# Side-chain requirements for a minibinder against a Rhabditida amidohydrolase

The site on this amidohydrolase from Rhabditida poses a mixed chemical problem. Aromatic and aliphatic side chains lie among arginines on a largely helical surface, so a binder must cover nonpolar patches while accommodating nearby charges.

Target sequence: MASWCADHLRDTNAWSLEGLPLSVNSDEAAKMFDSAVRQLVSWTDCEQLGGISGTMERMMNAEPEFLMGRVFSLGLDAIGTGKSVRRHPSYKAELDVLLADSANLGTIREQRHAKAVHFFANGWD

Starting 92-residue minibinder: RRRRDEDEDEEILLFWVNDHRRIFAPVVEELLEISPRVRKLKEVATSGEEDVDELIRRFVRRALRSSDSGRNFRSFFNLALILAIRSLFNRD

The predicted pose of the binder on its target:
């Protein structure tokens, strides 16, 4: 049922009220992030939103600079597509750019998320 | 020096797990109605005897030694979900 994944999604204010603020200006991006979380946790695509891929696309189109969205997208690449820094130099470059951008623009919480996804993707050091 | 690097990595992984359990917690109960996977994880999470801190430390140590980034990521998503479920249902 689409209501579990397409209705009553957490917008920017809802995330902040829960003590989990996102550095995001677009309510669309914040809501798509919530839906992507729900789809990943349940391992079930939301067909109304075009599955997790369509959801992530809407999210990034709404706010390309959304740090937590970028963190989540790069994490999904590691989980779902088999990308690794060893086999995909461009993926490593994206992770390095995310880490740098988070240091410049992110809250401490977002910087730590960027470090974590970087660690997961590079976990052979 | 090597212990310093591992301490920083451990802190980041602990942060990630705890932040994600907070992200997941508000919707876990709703997802039980639609997801056999979440229902199965609830059975595992609520029947487990291992202390939360010991469980987290075990996953962190495994991740620090593992070369499989995708498996590590999946394992930590599952861990955060298990802990979110425990915090919601172990109160009952």
């Amino acid at each position: 049922m689409a209501s579990w994944c397409a209705d009553h999604l957490r917008d920017t204010n809802a995330w902040s009220l829960e003590g989990l603020p996102l550095s995001v200006n677009s309510d669309e991006a914040a809501k798509m992030f919530d839906s992507a979380v729900r789809q990943l946790v349940s391992w079930t695509d939301c067909e109304q939103l075009g599955g997790i891929s369509g959801t992530m696309e809407r999210m990034m189109n709404a706010e390309p600079e959304f740090l937590m969205g970028r963190v989540f997208s790069l994490g999904l690449d590691a989980i779902g597509t088999g990308k690794s820094v060893r086999r995909h130099p461009s993926y490593k470059a994206e992770l390095d750019v995310l880490l740098a951008d988070s240091a410049n623009l992110g809250t401490i919480r977002e910087q730590r998320h960027a470090k974590a996804v970087h660690f997961f993707a590079n976990g052979w050091d | 020096r090597r212990r310093r690097d591992e301490d920083e990595d451990e802190e980041i992984l602990l942060f990630w797990v705890n932040d994600h359990r907070r992200i997941f917690a508000p919707v876990v109960e709703e997802l039980l109605e639609i997801s056999p996977r979440v229902r199965k994880l609830k059975e595992v999470a609520t029947s487990g005897e291992e202390d939360v801190d010991e469980l987290i430390r075990r996953f962190v140590r495994r991740a620090l030694r593992s070369s499989d980034s995708g498996r590590n990521f999946r394992s930590f998503f599952n861990l955060a979900l298990i802990l979110a479920i425990r915090s919601l249902f172990n109160r009952d």

All structures and binding effects described here are computed predictions, not experimental observations.

The binder's first helix runs along the site from target F119 to target W4, while its second and fourth helices supply most of the remaining interface. Each trial modifies the template, meaning the best design so far, and every replacement is in the binder.

## 1. L31F, F73L, R74K and F76Q

Together, L31F, F73L, R74K and F76Q are predicted to diminish binding. In helix 1, F31 trades target V41 for S42, and binder S35 loses its hydrogen bond to that serine. In helix 4, L73 loses target V117, K74 lacks the hydrogen bond to the target I79 backbone, and Q76 sets a polar amide against target F120. Lost hydrogen bonds and poorer nonpolar cover may both contribute.

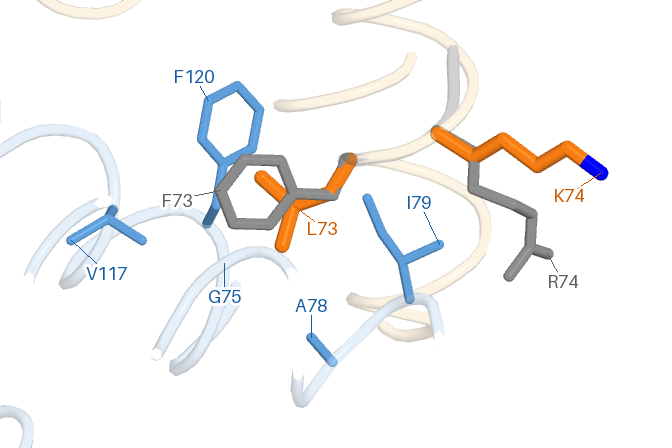
F73L and R74K near target I79, V117 and F120, with old side chains gray, new ones orange and target residues blue. Dashes in these pictures mark polar contacts in a single prediction; a bond that most other predictions lack is treated as absent in the text.

## 2. F15Y, P26R, S66D and R74L

The combination of F15Y, P26R, S66D and R74L is predicted to be neutral and is not retained. Y15 preserves the ring's contacts with target R109, R112 and H113, while loop residue D66 stays peripheral. R26 adds a salt bridge to target E18, but L74 and binder I23 lose hydrogen bonds, so the effects may cancel.

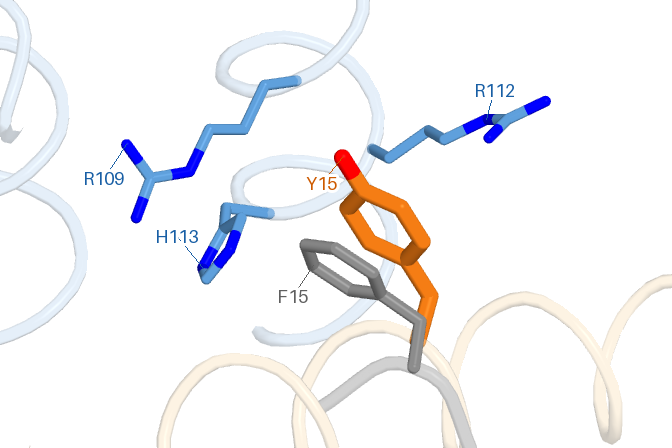
F15Y beside target R109, R112 and H113.

## 3. F15G, D19Y, E30M and V38A

F15G, D19Y, E30M and V38A produce a large predicted loss. The binder cannot be placed reliably, leaving its new contacts unknown. The replacements remove the carboxylates that pair with target R109 and R38, delete the ring beside target H113 and shorten the side chain facing target V41. Glycine may also destabilize helix 1.

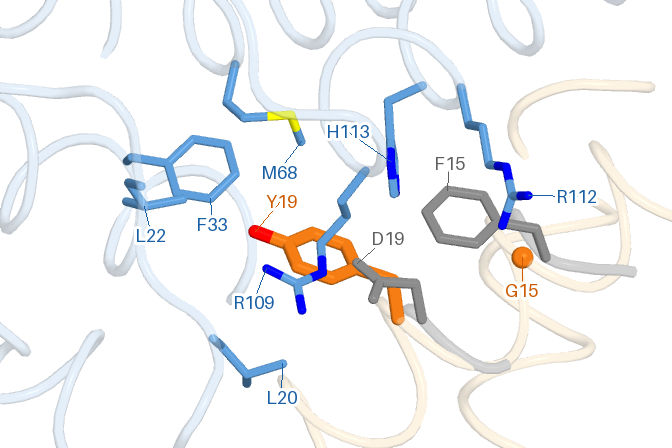
D19Y and F15G with target L20, R109, R112 and H113.

## 4. L13R, V38I, F73Y and F77L

With L13R, V38I, F73Y and F77L, the design scores level with the template, which stays. R13 exchanges nonpolar contact with target F119 for a hydrogen bond to its backbone, and I38 reaches target S42 as well as V41. Y73 and L77 still cover target I79 and L40, respectively, suggesting some latitude in helix 4.

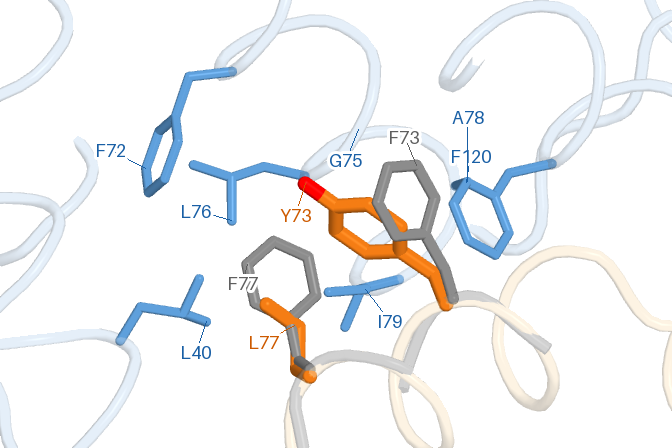
F73Y and F77L among target L40, G75, I79 and F120.

## 5. I23V

I23V is predicted to be neutral, and isoleucine remains. Valine keeps the contacts with target W15 and V37, and the backbone hydrogen bond to target R10 persists. Isoleucine's extra carbon appears dispensable at this point on helix 1.

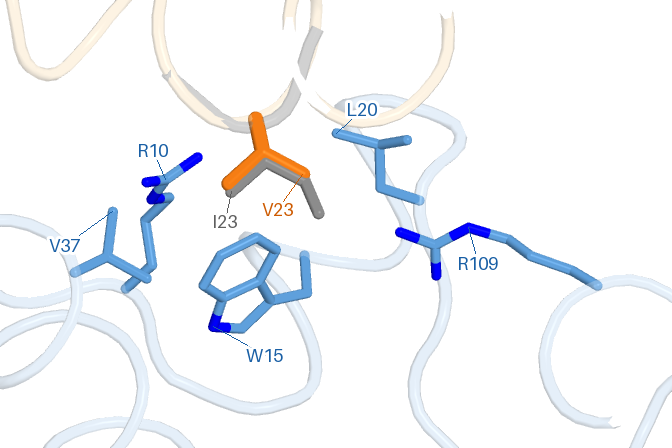
I23V near target R10, W15 and V37.

## 6. V27I

V27I is predicted to boost binding and enters the template. Both side chains rest against target R38, and binder E30, a turn further along helix 1, gains contact with target W4. The larger isoleucine may better cover the aliphatic stem of the arginine.

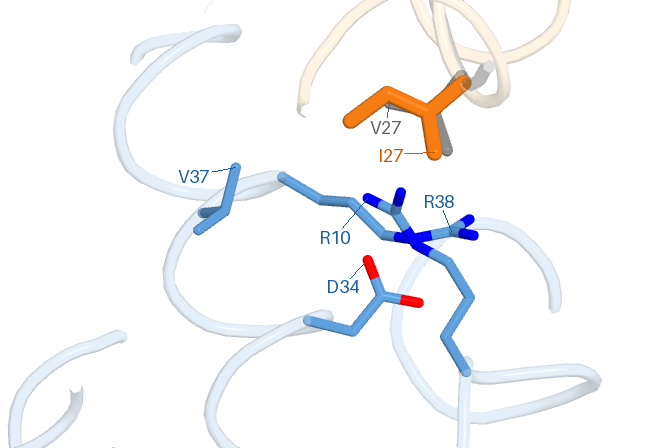
V27I beside target D34, V37 and R38.

## 7. E6Y, D19H, L31M and N72F

The variant carrying E6Y, D19H, L31M and N72F scores far below the template. H19 retains a hydrogen bond to target H113 but loses the salt bridge to target R109, and the bridge from binder E11 to target R112 also disappears. M31 loses target R38, F72 adds target W124, and Y6 finds no steady partner. Poorer charge pairing is a plausible cause, although it is not isolated.

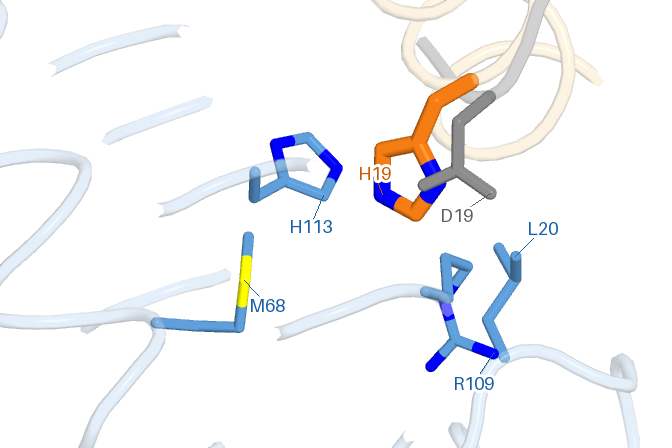
D19H beside target R109 and H113.

## 8. E6Q, I23L, I34A and V38A

E6Q, I23L, I34A and V38A are jointly predicted to be deleterious. Q6 reaches target W124, while L23 and A34 keep their partners. In helix 2, A38 no longer reaches target S42, and elsewhere binder E30 and L31 disengage from target R38. Thinner coverage of this target helix may explain the result.

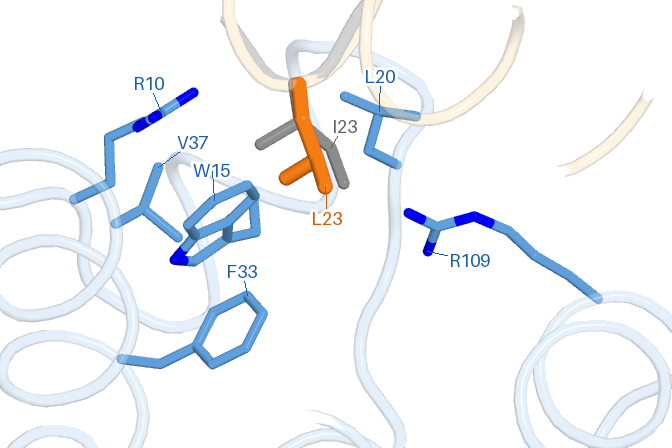
I23L near target R10, W15 and V37.

## 9. L31A, I34H, S69G and F73L

L31A, I34H, S69G and F73L give a predicted gain, and all are carried forward. A31 and H34 both meet target W4, although A31 gives up target R38 and V41. G69 loses target A121, L73 loses target V117, and the salt bridge from binder E30 to target R38 disappears. These losses do not explain the improvement. F73L also occurs in the lower-scoring trial 1, and no single replacement can be credited.

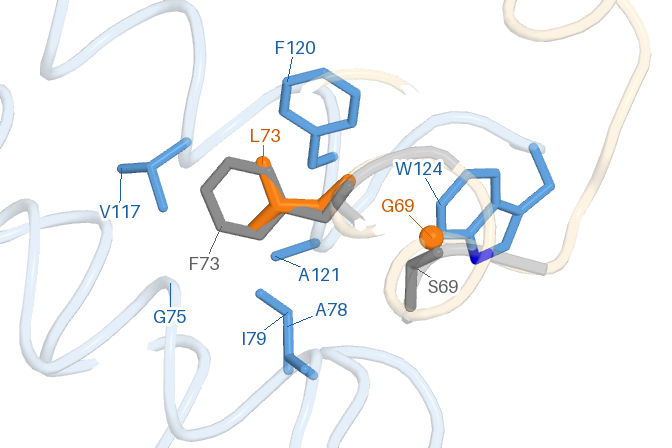
F73L and S69G near target I79, V117, F120 and A121.

## 10. W16V

W16V is predicted to diminish binding. Tryptophan spans target A116 and F120, whereas valine meets target R112, H113 and A116 but misses F120. Binder D9, I12 and F15 also lose contacts. The broad indole probably helps seat this stretch of helix 1.

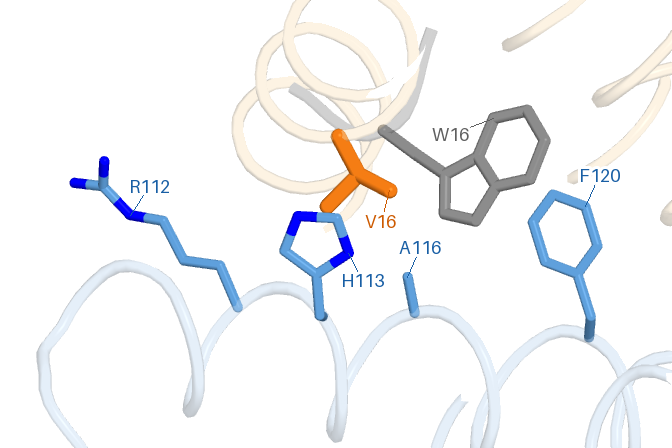
W16V with target R112, H113, A116 and F120.

## 11. R4K, R22E, I27V and L81N

The set R4K, R22E, I27V and L81N is predicted to be strongly deleterious. E22 loses arginine's hydrogen bond to the target G19 backbone and only grazes target L20. N81 gains a hydrogen bond to the target V41 backbone but puts a polar group against a nonpolar side chain. V27 reverses an earlier gain despite touching more target residues. Any of these could contribute, while K4 stays off the interface.

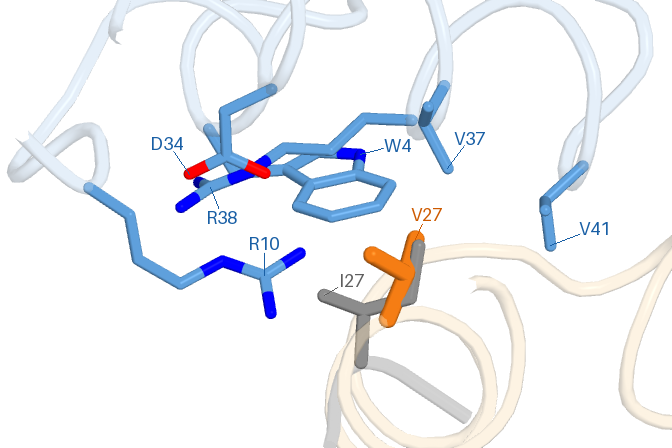
I27V near target V37, R38 and V41.

## 12. D9W, A31Y, G69I and L73M

Introducing D9W, A31Y, G69I and L73M causes a large predicted loss. W9 and M73 keep their partners, and I69 reaches target A121. Y31 forms a hydrogen bond to the target V41 backbone, while binder R37 and V38 lose their hold on that residue. The added bulk may disturb the fit even as it creates contacts.

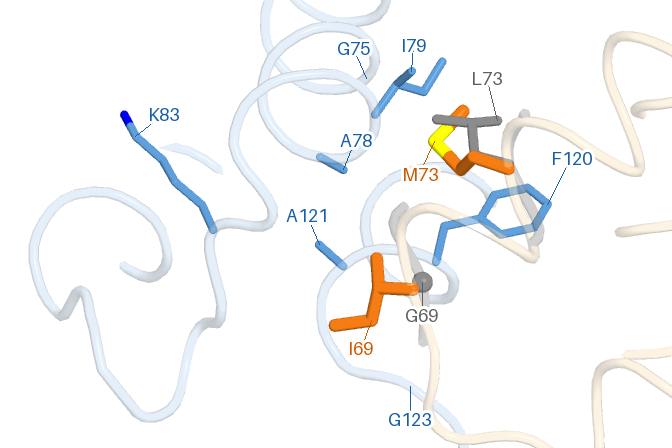
L73M and G69I near target I79, F120 and A121.

## 13. K40R

K40R leaves predicted binding essentially unchanged and is not adopted. Neither side chain steadily engages the target from this helix 2 position, and the positive charge is conserved.

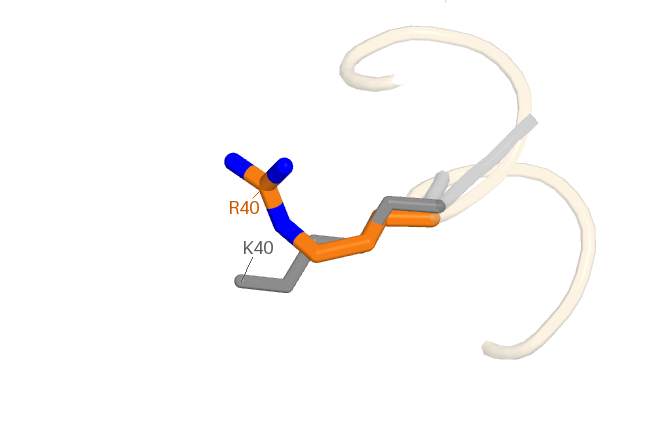
K40R, with no target residue near enough to draw.

## 14. R1A, D9L, I12M and D19Q

With R1A, D9L, I12M and D19Q, the design scores far below the template. The binder shifts: L9 moves from target F119 to W124, and M12 leaves target R112, K115 and A116 for F119 and G123. Q19 lacks the salt bridge to target R109, and A1 remains off the interface. As in trials 3 and 7, a large loss accompanies removal of binder D19, suggesting that it anchors helix 1, though other replacements are always present.

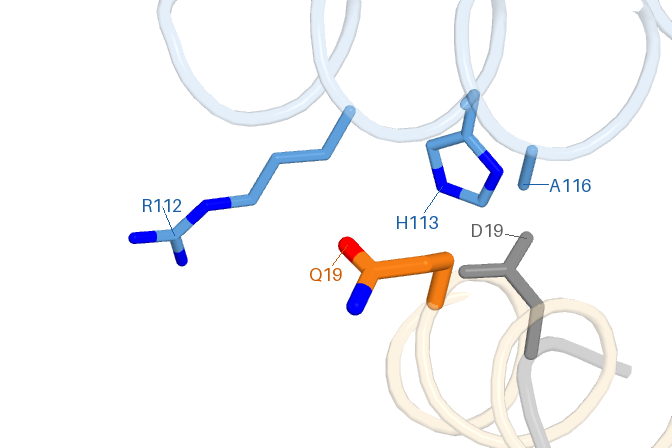
D19Q near target R112, H113 and A116, with the old binder overlaid on the new pose.

## 15. L13Q

L13Q results in a predicted loss. Glutamine still touches target F119 and F120, but its amide probably suits these rings less well than leucine's hydrocarbon does. Binder L64 and S67 also lose contact with target F119 and W124, respectively.

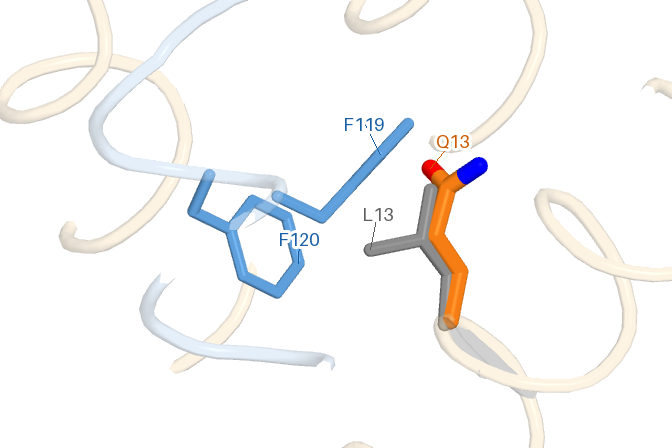
L13Q beside target F119 and F120.

## 16. R37H

R37H is predicted to be neutral, so arginine stays. Histidine keeps the contact from helix 2 to target W43 but drops the hydrogen bond to the target V41 backbone. That bond may matter little, or a new backbone hydrogen bond between binder S67 and target W124 may compensate.

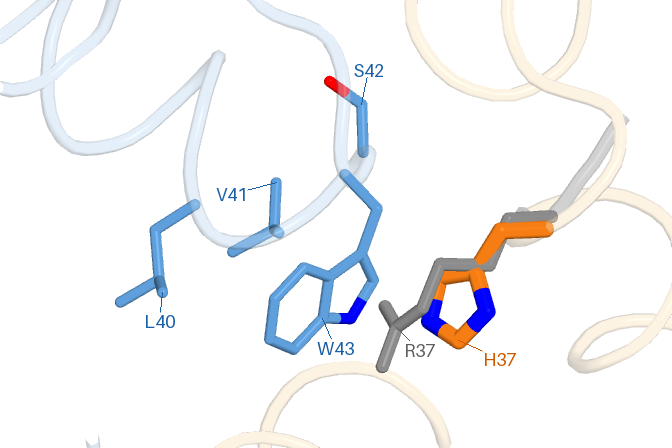
R37H near target V41, S42 and W43.

## 17. A31I

A31I scores about the same as the template and is not kept. Isoleucine meets target W4 just as alanine does. Binder E30 regains its salt bridge to target R38, while binder R37 and V38 lose interactions with target V41. Small size at position 31 is therefore unlikely to explain trial 9 by itself.

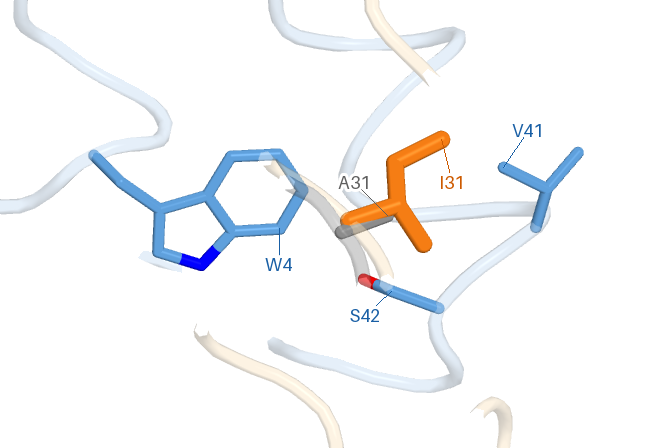
A31I near target W4, V41 and S42.

## What the predictions favor

The best design comes from trial 9 and differs from the start by V27I, L31A, I34H, S69G and F73L. Its interface is modelled with confidence.

Final sequence: RRRRDEDEDEEILLFWVNDHRRIFAPIVEEALEHSPRVRKLKEVATSGEEDVDELIRRFVRRALRSSDGGRNLRSFFNLALILAIRSLFNRD

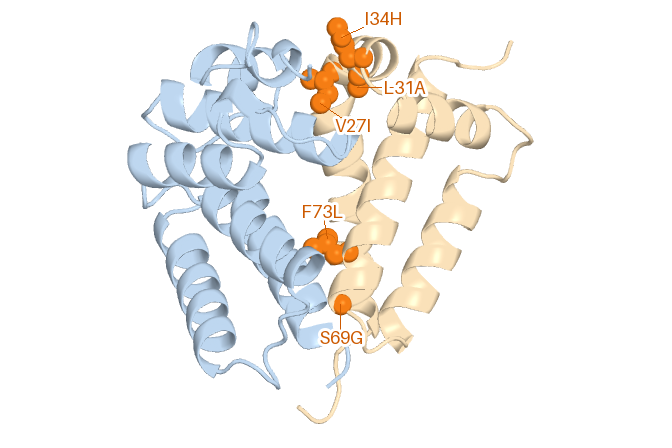
The final complex, with the target pale blue, the binder pale orange and side chains that differ from the start as orange spheres.

The predictions favor a nonpolar face on binder helix 1. Single replacements support leucine at 13 against target F119 and F120, tryptophan at 16 across target A116 and F120, and isoleucine at 27 against target R38. Combined replacements suggest, less firmly, keeping aspartate at 19 for target R109 and H113, arginine at 22 for the target G19 backbone, and nonpolar side chains at 38, 76 and 81.

Binder position 23 accepts isoleucine or valine, 31 alanine or isoleucine, and 37 arginine or histidine, while 73 appears to tolerate leucine or an aromatic ring beside target I79. The predictions argue against shrinking binder W16 or making L13 polar and, more tentatively, against removing the charge of binder D19, cutting 38 back to alanine or placing an aromatic ring at 31.